# Nanobody variants against a PIN domain-containing protein

The target is a bacterial PIN domain-containing protein.

Target sequence: MIYLDTHIVVWLYSGDIGRLSNLSIALINEHDLFVSPIVILELQYLYEIKRITKKASDVIADLSNRIGLEVCNKDFINIITKATNLKWTRDPFDRIIVSNAALGGDVLVTKDQAMLNNYNNSKW

Starting nanobody, numbered sequentially along its chain: QLQLVESGGGLVQAGGSMRLSCAASGTTGPVFKGWHRQAPGKQRELVAKILKTVTQYDDSVKGRFTISRDNTKNTVYLQMNSLKVEDTAVYYCAAIDLRDGDTTYWGQGTQVTVSS

Predicted starting complex, target first:
């Protein structure tokens, strides 16, 4: 399984797959796709500030149907506990997204340079 | 090594239709990226991309061209409808070998010529 950050979800939803690296294309094609539950909240936030045109529930439902995207059901208290120890960013979305993937040592597909520099299973 | 062979090109009148095929061999589970084209004197340009069921098209072909794939045949297709003279080009498919995700492999190309 692999985890996707919020930007990857937005690009997959909008069909903007030309932004994806060769490695991210290969990983997305060959693995089961997951997101942290916090990605749903971030998508809703982006909708509310008009950065995307569809609400989080529509985006998640569409990608679930088209590409089998799943929302992670791992123990949220354990994810948050791990996130409280993450010092290299102050962004609560990023802390939770990384900690959700890191709880099981899972791959996180992201273009975010801070994640790439600080989580060794982040890929681009 | 991953090898890609395009086929289905040829001469067609404007307004006509044509289907291109790209068959992959030499690896298990090729990851198709899509189709590009190169017109005489032009740079190679994107036509269509595919990732799982997500597709992306160049604006000049939207609504006329459809990319699809058949994983059981390791083949990607380009259905081209309502062809125009400006669609005349050599069409190339592109794919990634799962063992080397940094390398894009290309076929030899197939010529499509649209006459008015």
């Amino acid at each position: 399984m692999i985890y996707l950050d919020t930007h990857i979800v937005v690009w997959l939803y909008s069909g903007d797959i030309g932004r994806l690296s060769n490695l991210s294309i290969a990983l997305i094609n060959e693995h089961d796709l997951f997101v942290s539950p916090i990605v749903i909240l971030e998508l809703q936030y982006l909708y509310e500030i008009k950065r995307i045109t569809k609400k989080a529930s529509d985006v998640i439902a569409d990608l679930s149907n088209r590409i089998g995207l799943e929302v992670c059901n791992k123990d949220f208290i354990n994810i948050i506990t791990k996130a409280t120890n993450l010092k290299w960013t102050r962004d609560p979305f990023d802390r939770i997204i990384v900690s959700n993937a890191a709880l099981g040592g899972d791959v996180l597909v992201t273009k975010d340079q801070a994640m790439l520099n600080n989580y060794n299973n982040s890929k681009w | 090594q991953l090898q890609l062979v395009e086929s289905g090109g040829g001469l067609v009148q404007a307004g006509g239709s044509m289907r291109l095929s790209c068959a992959a061999s030499g690896t298990t589970g090729p990851v198709f990226k899509g189709w590009h084209r190169q017109a005489p004197g032009k740079q190679r340009e994107l036509v269509a991309k595919i990732l799982k069921t997500v597709t992306q098209y160049d604006d000049s072909v939207k609504g006329r061209f459809t990319i699809s794939r058949d994983n059981t045949k390791n083949t990607v297709y380009l259905q081209m409808n309502s062809l125009k003279v400006e669609d005349t080009a050599v069409y190339y498919c592109a794919a990634i070998d799962l063992r080397d995700g940094d390398t894009t492999y290309w076929g030899q190309g197939t010529q499509v010529t649209v006459s008015s």

All structures and binding outcomes here are computed predictions, and none comes from an experiment.

## CDR3 and the target helix around Ile25

The binder's Ile96, in CDR3, rests against the target's Asn22 and Ile25. What does the swap I96T do?

Prediction: A large loss relative to the starting design. The variant cannot be placed reliably on the target. Threonine keeps the branched shape but is smaller and more polar, so it probably covers this helix less well.

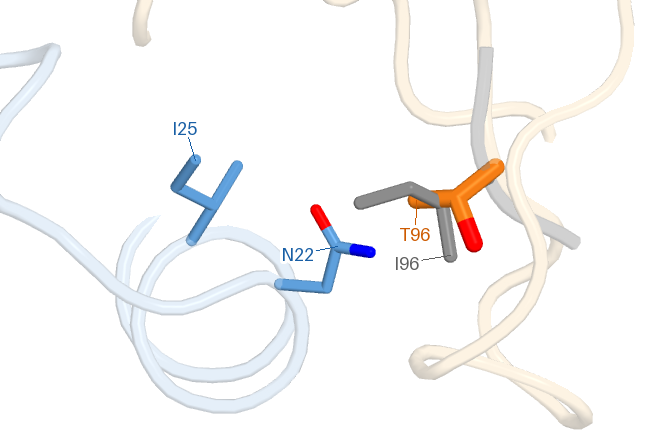
I96T beside target Asn22 and Ile25, with the old side chain gray, the new one orange and target residues blue. Each close-up shows one of several predicted models, with close polar atoms joined by dashes; the discussion ignores those that don't recur across predictions.

What if I96W puts an aromatic side chain at that same contact with target Asn22 and Ile25?

Prediction: This variant is expected to be a much weaker binder. No dependable bound arrangement emerges. Hydrophobicity alone seems insufficient, and tryptophan may be too bulky for the space.

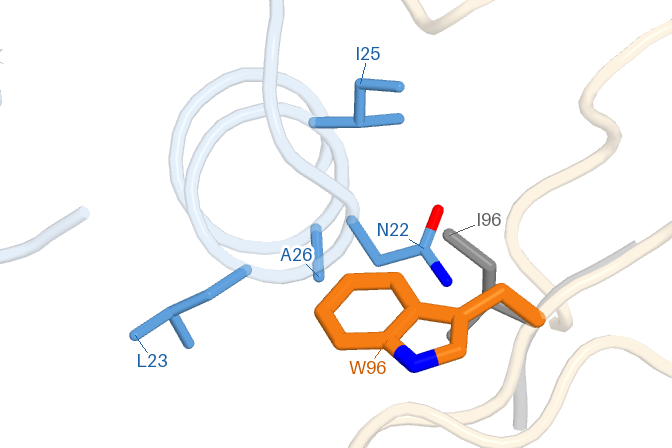
I96W laid onto the earlier design's pose, with target Asn22, Leu23, Ile25 and Ala26.

## CDR2 and the surface around target Ile17

The binder's Leu51 nestles among target Ile17, Ile25, Ile28 and Asn29. How does L51R fare?

Prediction: The predicted effect is strongly negative. The nanobody's position becomes uncertain, plausibly because a long, charged side chain is costly to bury among isoleucines.

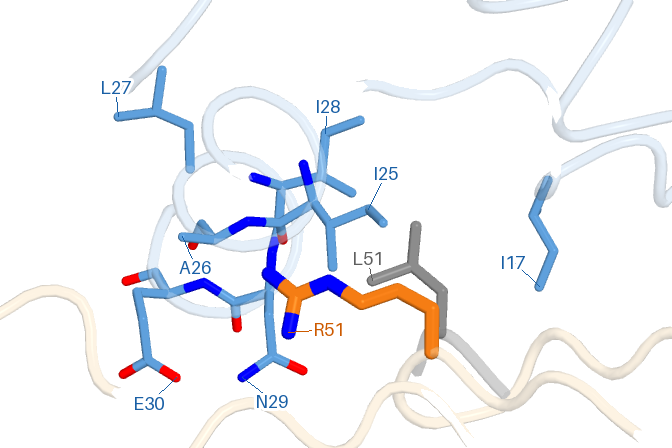
L51R overlaid on the earlier design's pose, near target Ile17, Ile25, Ile28 and Asn29.

The binder's Gln56 touches target Asp16 and Ile17 and hydrogen-bonds to Asp16 and the Gly18 backbone. What follows from Q56P?

Prediction: A large predicted loss, with no trustworthy model of the complex. Proline has no side-chain groups for hydrogen bonding, and its ring may also distort the CDR2 backbone.

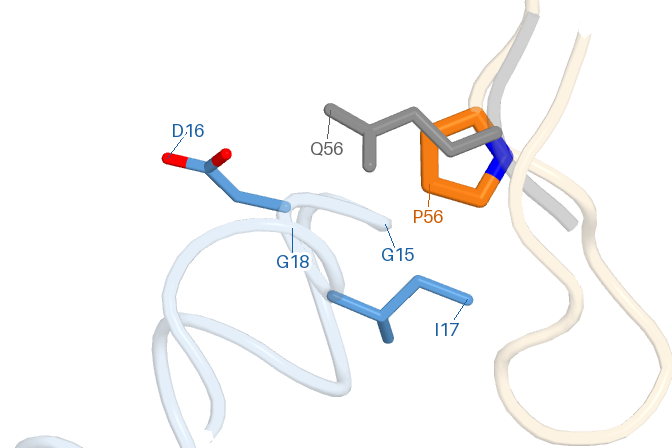
Q56P superimposed on the earlier design's pose, with target Gly15 through Gly18.

Can methionine, through L51M, take over the binder leucine's contacts with target Ile17, Ile25, Ile28 and Asn29?

Prediction: A much weaker binder is expected, and its contacts cannot be assigned with confidence. Methionine is hydrophobic but unbranched and more flexible, which suggests that leucine's shape matters here.

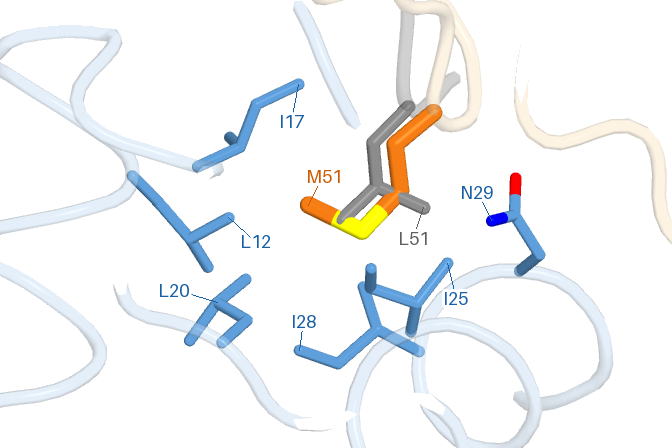
L51M among target Leu12, Ile17, Leu20, Ile25, Ile28 and Asn29.

The binder's Thr53 hydrogen-bonds to the backbone of target Arg66. What happens when T53G removes its side chain?

Prediction: The predicted effect is positive, and this variant becomes the running best. Gly53 only grazes target Arg66 and Ile67. Next door, binder Lys52 gives up packing against target Ile28 and Leu33 and gains a hydrogen bond to the Ile28 backbone. Glycine's small size and flexibility may let the loop settle more comfortably.

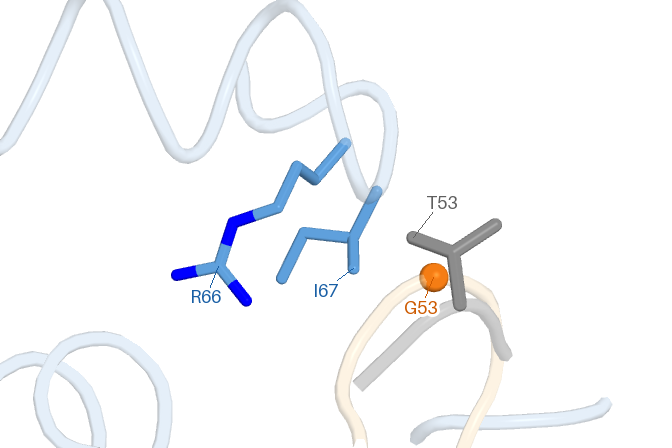
T53G next to target Arg66 and Ile67.

## CDR3 along the helix from target Asn22 to Glu30

With T53G carried forward, the binder's Leu98 lies against target Ala26 and Glu30. What is the effect of L98S?

Prediction: The variant is expected to be a stronger binder, so L98S joins T53G in the running best. Ser98 keeps the contact with Glu30 but not Ala26. A small hydroxyl-bearing side chain is probably a better neighbor for a carboxylate than oily leucine is.

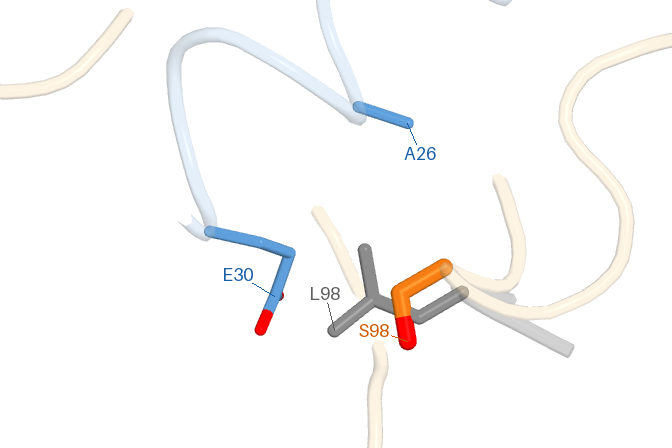
L98S with target Ala26 and Glu30.

The binder's Ile96 now touches target Asn22, Ile25 and Ala26. How does a negative charge there, from I96D, compare?

Prediction: A large predicted loss. Asp96 makes no lasting contact. Binder Arg69 and Thr104 lose their hydrogen bonds to target Asn29 and Asn22, respectively, and binder Lys49 leaves target Gly18. New contacts from binder Gly53 to target Arg66 and binder Val54 to target Gly15 apparently do not compensate. As with threonine and tryptophan, the result suggests a need for a medium-sized aliphatic side chain.

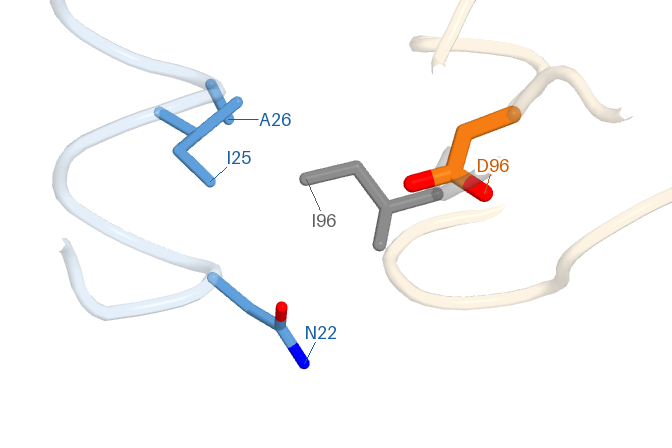
I96D facing target Asn22, Ile25 and Ala26.

## CDR2 between the target's Gly15 loop and Ile67

In the running best, binder Gln56 lies along target Gly15, Asp16 and Ile17, hydrogen-bonding to the backbone of Ile17 and Gly18. What does Q56Y bring?

Prediction: The predicted effect is strongly negative. Tyr56 touches only Gly15, and the hydrogen bonds are gone. Its rigid ring likely cannot tuck against this stretch of backbone.

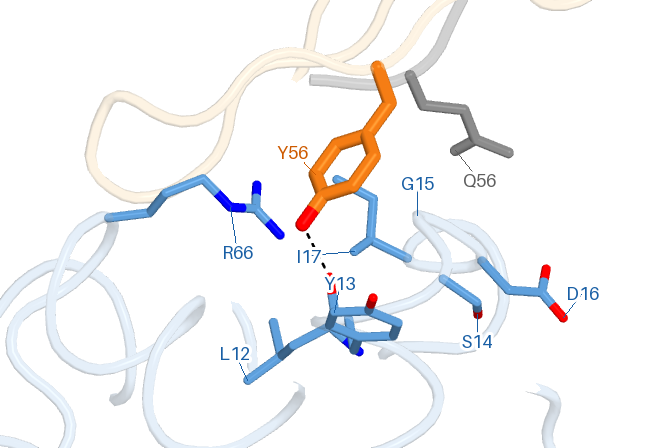
Q56Y with target Leu12 through Ile17, and Arg66.

The binder's Ile50 makes only glancing contact with target Ile17. Does I50M make a difference?

Prediction: The variant is expected to be a weaker binder. Met50 has the same marginal contact, so the interface does not explain the result. An effect on the nanobody's own packing is possible.

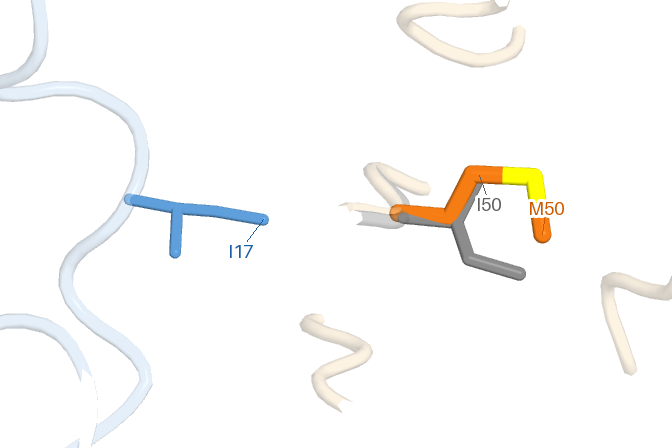
I50M near target Ile17.

Binder Leu51 still sits among target Ile17, Ile25, Ile28 and Asn29. What comes of shortening it with L51T?

Prediction: A large loss is predicted, and the binding mode is left unresolved. Threonine is probably too short and polar to fill this patch. Together with arginine and methionine, it points to a close fit for leucine.

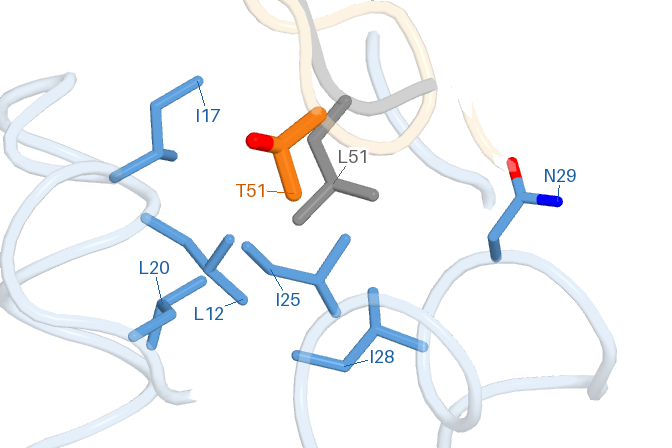
L51T laid onto the earlier design's pose, with target residues including Ile17, Ile25, Ile28 and Asn29.

The binder's Val54 leans on target Ile17. How does the interface respond to V54Y?

Prediction: A much weaker binder is expected. Tyr54 reaches target Gly15 and Arg66 as well as Ile17, and binder Lys52 gains contacts with target Asn29 and Leu33. However, binder Lys49, Leu51 and Gln56 lose their packing against target Gly18, Asn29 and Ile17, respectively. The ring may win its contacts by pushing the rest of CDR2 out of place.

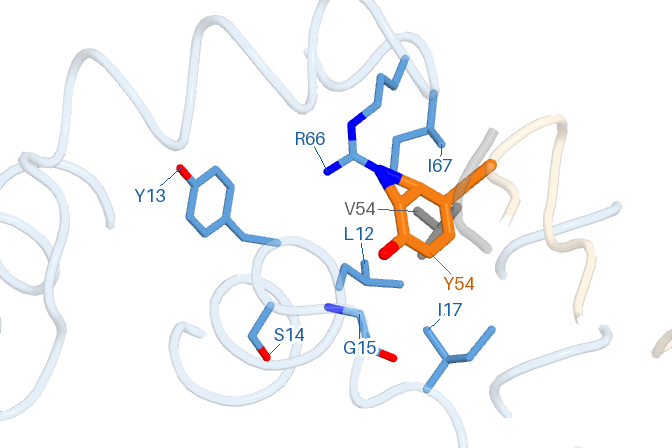
V54Y with nearby target residues, including Gly15, Ile17 and Arg66.

The binder's Gly53 just brushes target Arg66 and Ile67. What if G53F adds a ring there?

Prediction: The predicted effect is strongly negative, with no convincing placement on the target. Since glycine also outranks threonine, the loop seems to need either very little bulk here or a backbone shape that glycine adopts easily.

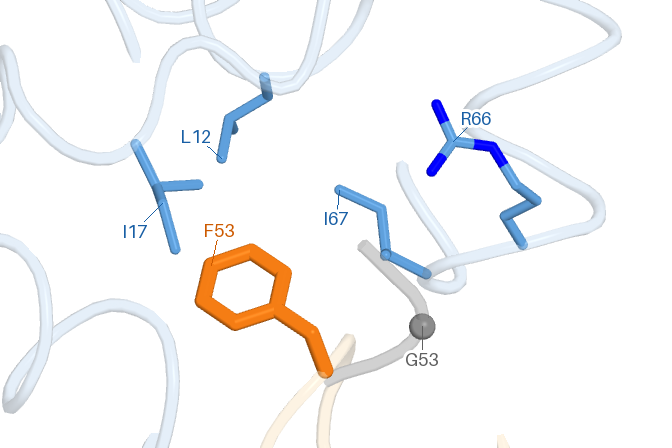
G53F with target Leu12, Ile17, Arg66 and Ile67.

The binder's Lys52 runs alongside target Asn29 and Ile67 and hydrogen-bonds to the backbone of Ile28 and His31. How does K52N perform?

Prediction: A large predicted loss. The modelled complex is too uncertain to show new contacts. Asparagine can donate hydrogen bonds, but it probably lacks the reach and positive charge that suit lysine to those backbone carbonyls.

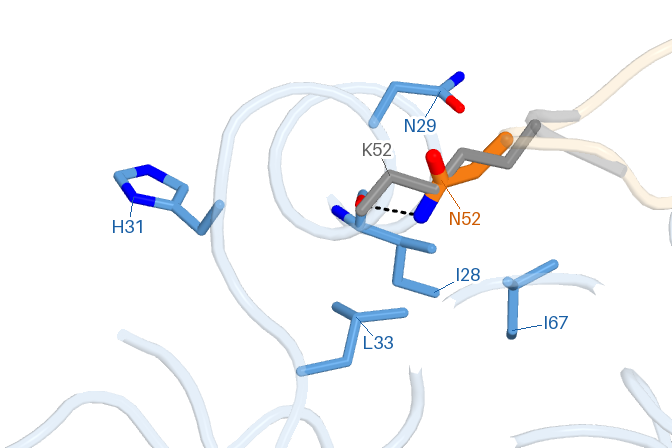
K52N with target Ile28, Asn29, His31, Leu33 and Ile67.

Binder Gln56 contacts target Gly15 through Ile17 and bonds to the Ile17 and Gly18 backbone. What happens when Q56E turns its amide into an acid?

Prediction: Essentially no change is expected, and the running best keeps glutamine. Glu56 preserves the packing and backbone hydrogen bonds, which may explain why it is tolerated close to the like charge of target Asp16. Elsewhere, binder Ser98 loses touch with target Glu30.

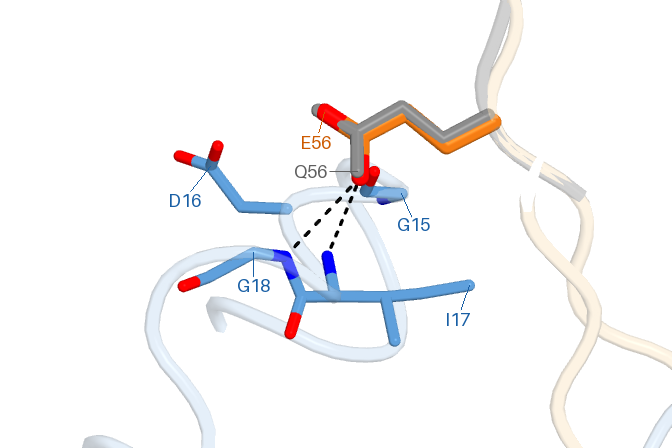
Q56E beside target Gly15, Asp16, Ile17 and Gly18.

## CDR3 and CDR2 along target Gly15 to Leu23

In CDR3, the binder's Gly101 shares a backbone-to-backbone hydrogen bond with target Leu23. What does adding a side chain through G101V do?

Prediction: A predicted gain, and G101V enters the running best alongside T53G and L98S. Val101 makes a backbone hydrogen bond to target Asn22 and sits against Asn22 and Leu23. This added packing seems to outweigh the contacts lost between binder Ile96 and target Ile25, and between binder Ser98 and target Glu30.

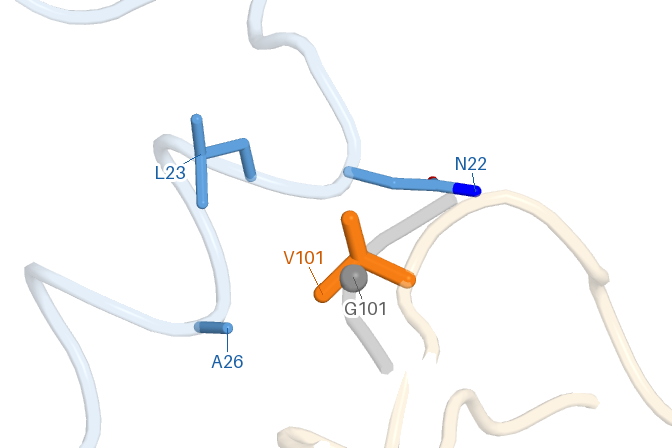
G101V with target Asn22, Leu23 and Ala26.

The binder's Thr103, also in CDR3, has no consistent contact with the target. Does T103V alter the picture?

Prediction: The predicted effect is neutral, and the swap is not kept. Val103 likewise makes no stable contact, so replacing a hydroxyl with a methyl group probably matters little to the interface.

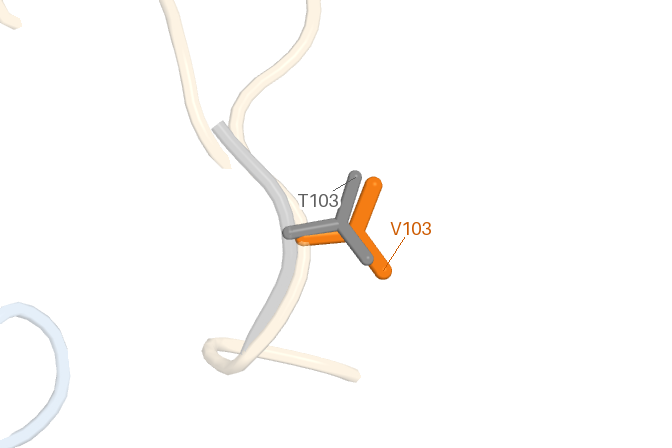
T103V, with no target residue close enough to be drawn.

Back in CDR2, binder Gln56 now touches target Gly15 and Ile17 and hydrogen-bonds to the backbone of both. How does Q56S compare?

Prediction: Binding is expected to stay about the same, and glutamine remains. Ser56 keeps a hydrogen bond to the Gly15 backbone, while binder Lys52 gains packing against target Ile28 and binder Val54 against target Leu12. A small polar group that still reaches the target backbone appears to be enough.

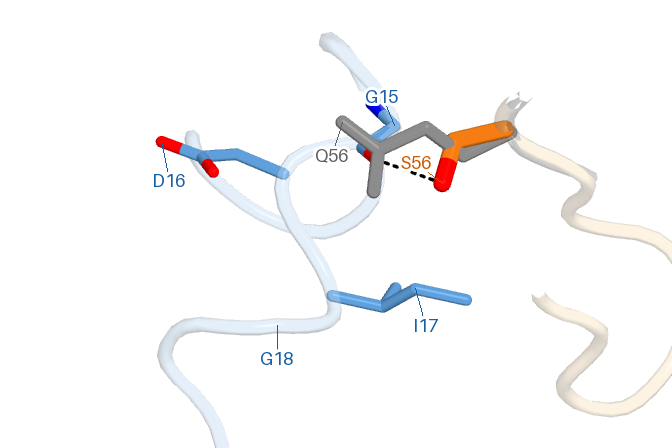
Q56S alongside target Gly15 through Gly18.

## The interface as a whole

The best design overall carries T53G, L98S and G101V. It is expected to be a much stronger binder than the starting nanobody, and its interface is modelled with confidence.

Final sequence: QLQLVESGGGLVQAGGSMRLSCAASGTTGPVFKGWHRQAPGKQRELVAKILKGVTQYDDSVKGRFTISRDNTKNTVYLQMNSLKVEDTAVYYCAAIDSRDVDTTYWGQGTQVTVSS

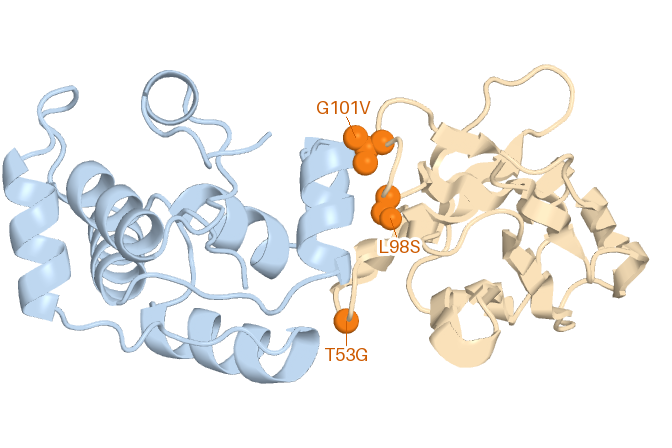
The whole final complex, with the target pale blue, the binder pale orange and the side chains that differ from the start as orange spheres.

The predictions favor closely fitted aliphatic side chains at the center of the interface: binder Leu51 among target Ile17, Ile25 and Ile28, binder Val54 on target Ile17, and binder Ile96 by target Asn22. Valine at binder position 101 extends this packing to target Leu23.

Around that center, they favor polar groups that reach the target's backbone. Binder Lys52 serves target Ile28 and His31, while glutamine, glutamate or serine at binder position 56 serves the stretch from target Gly15 to Gly18. Glycine is preferred at binder position 53, and serine at 98, where it hydrogen-bonds to target Glu30 in the final model. Binder Lys33 and Thr104 bond to target Asn22, and binder Arg69 to target Asn29, though no variant changes these residues.

The predictions disfavor aromatic bulk at binder positions 53, 54, 56 and 96, polar or charged side chains at 51 and 96, methionine at 50 or 51, asparagine at 52 and proline at 56. On this surface, a close fit appears to count for more than a larger side chain.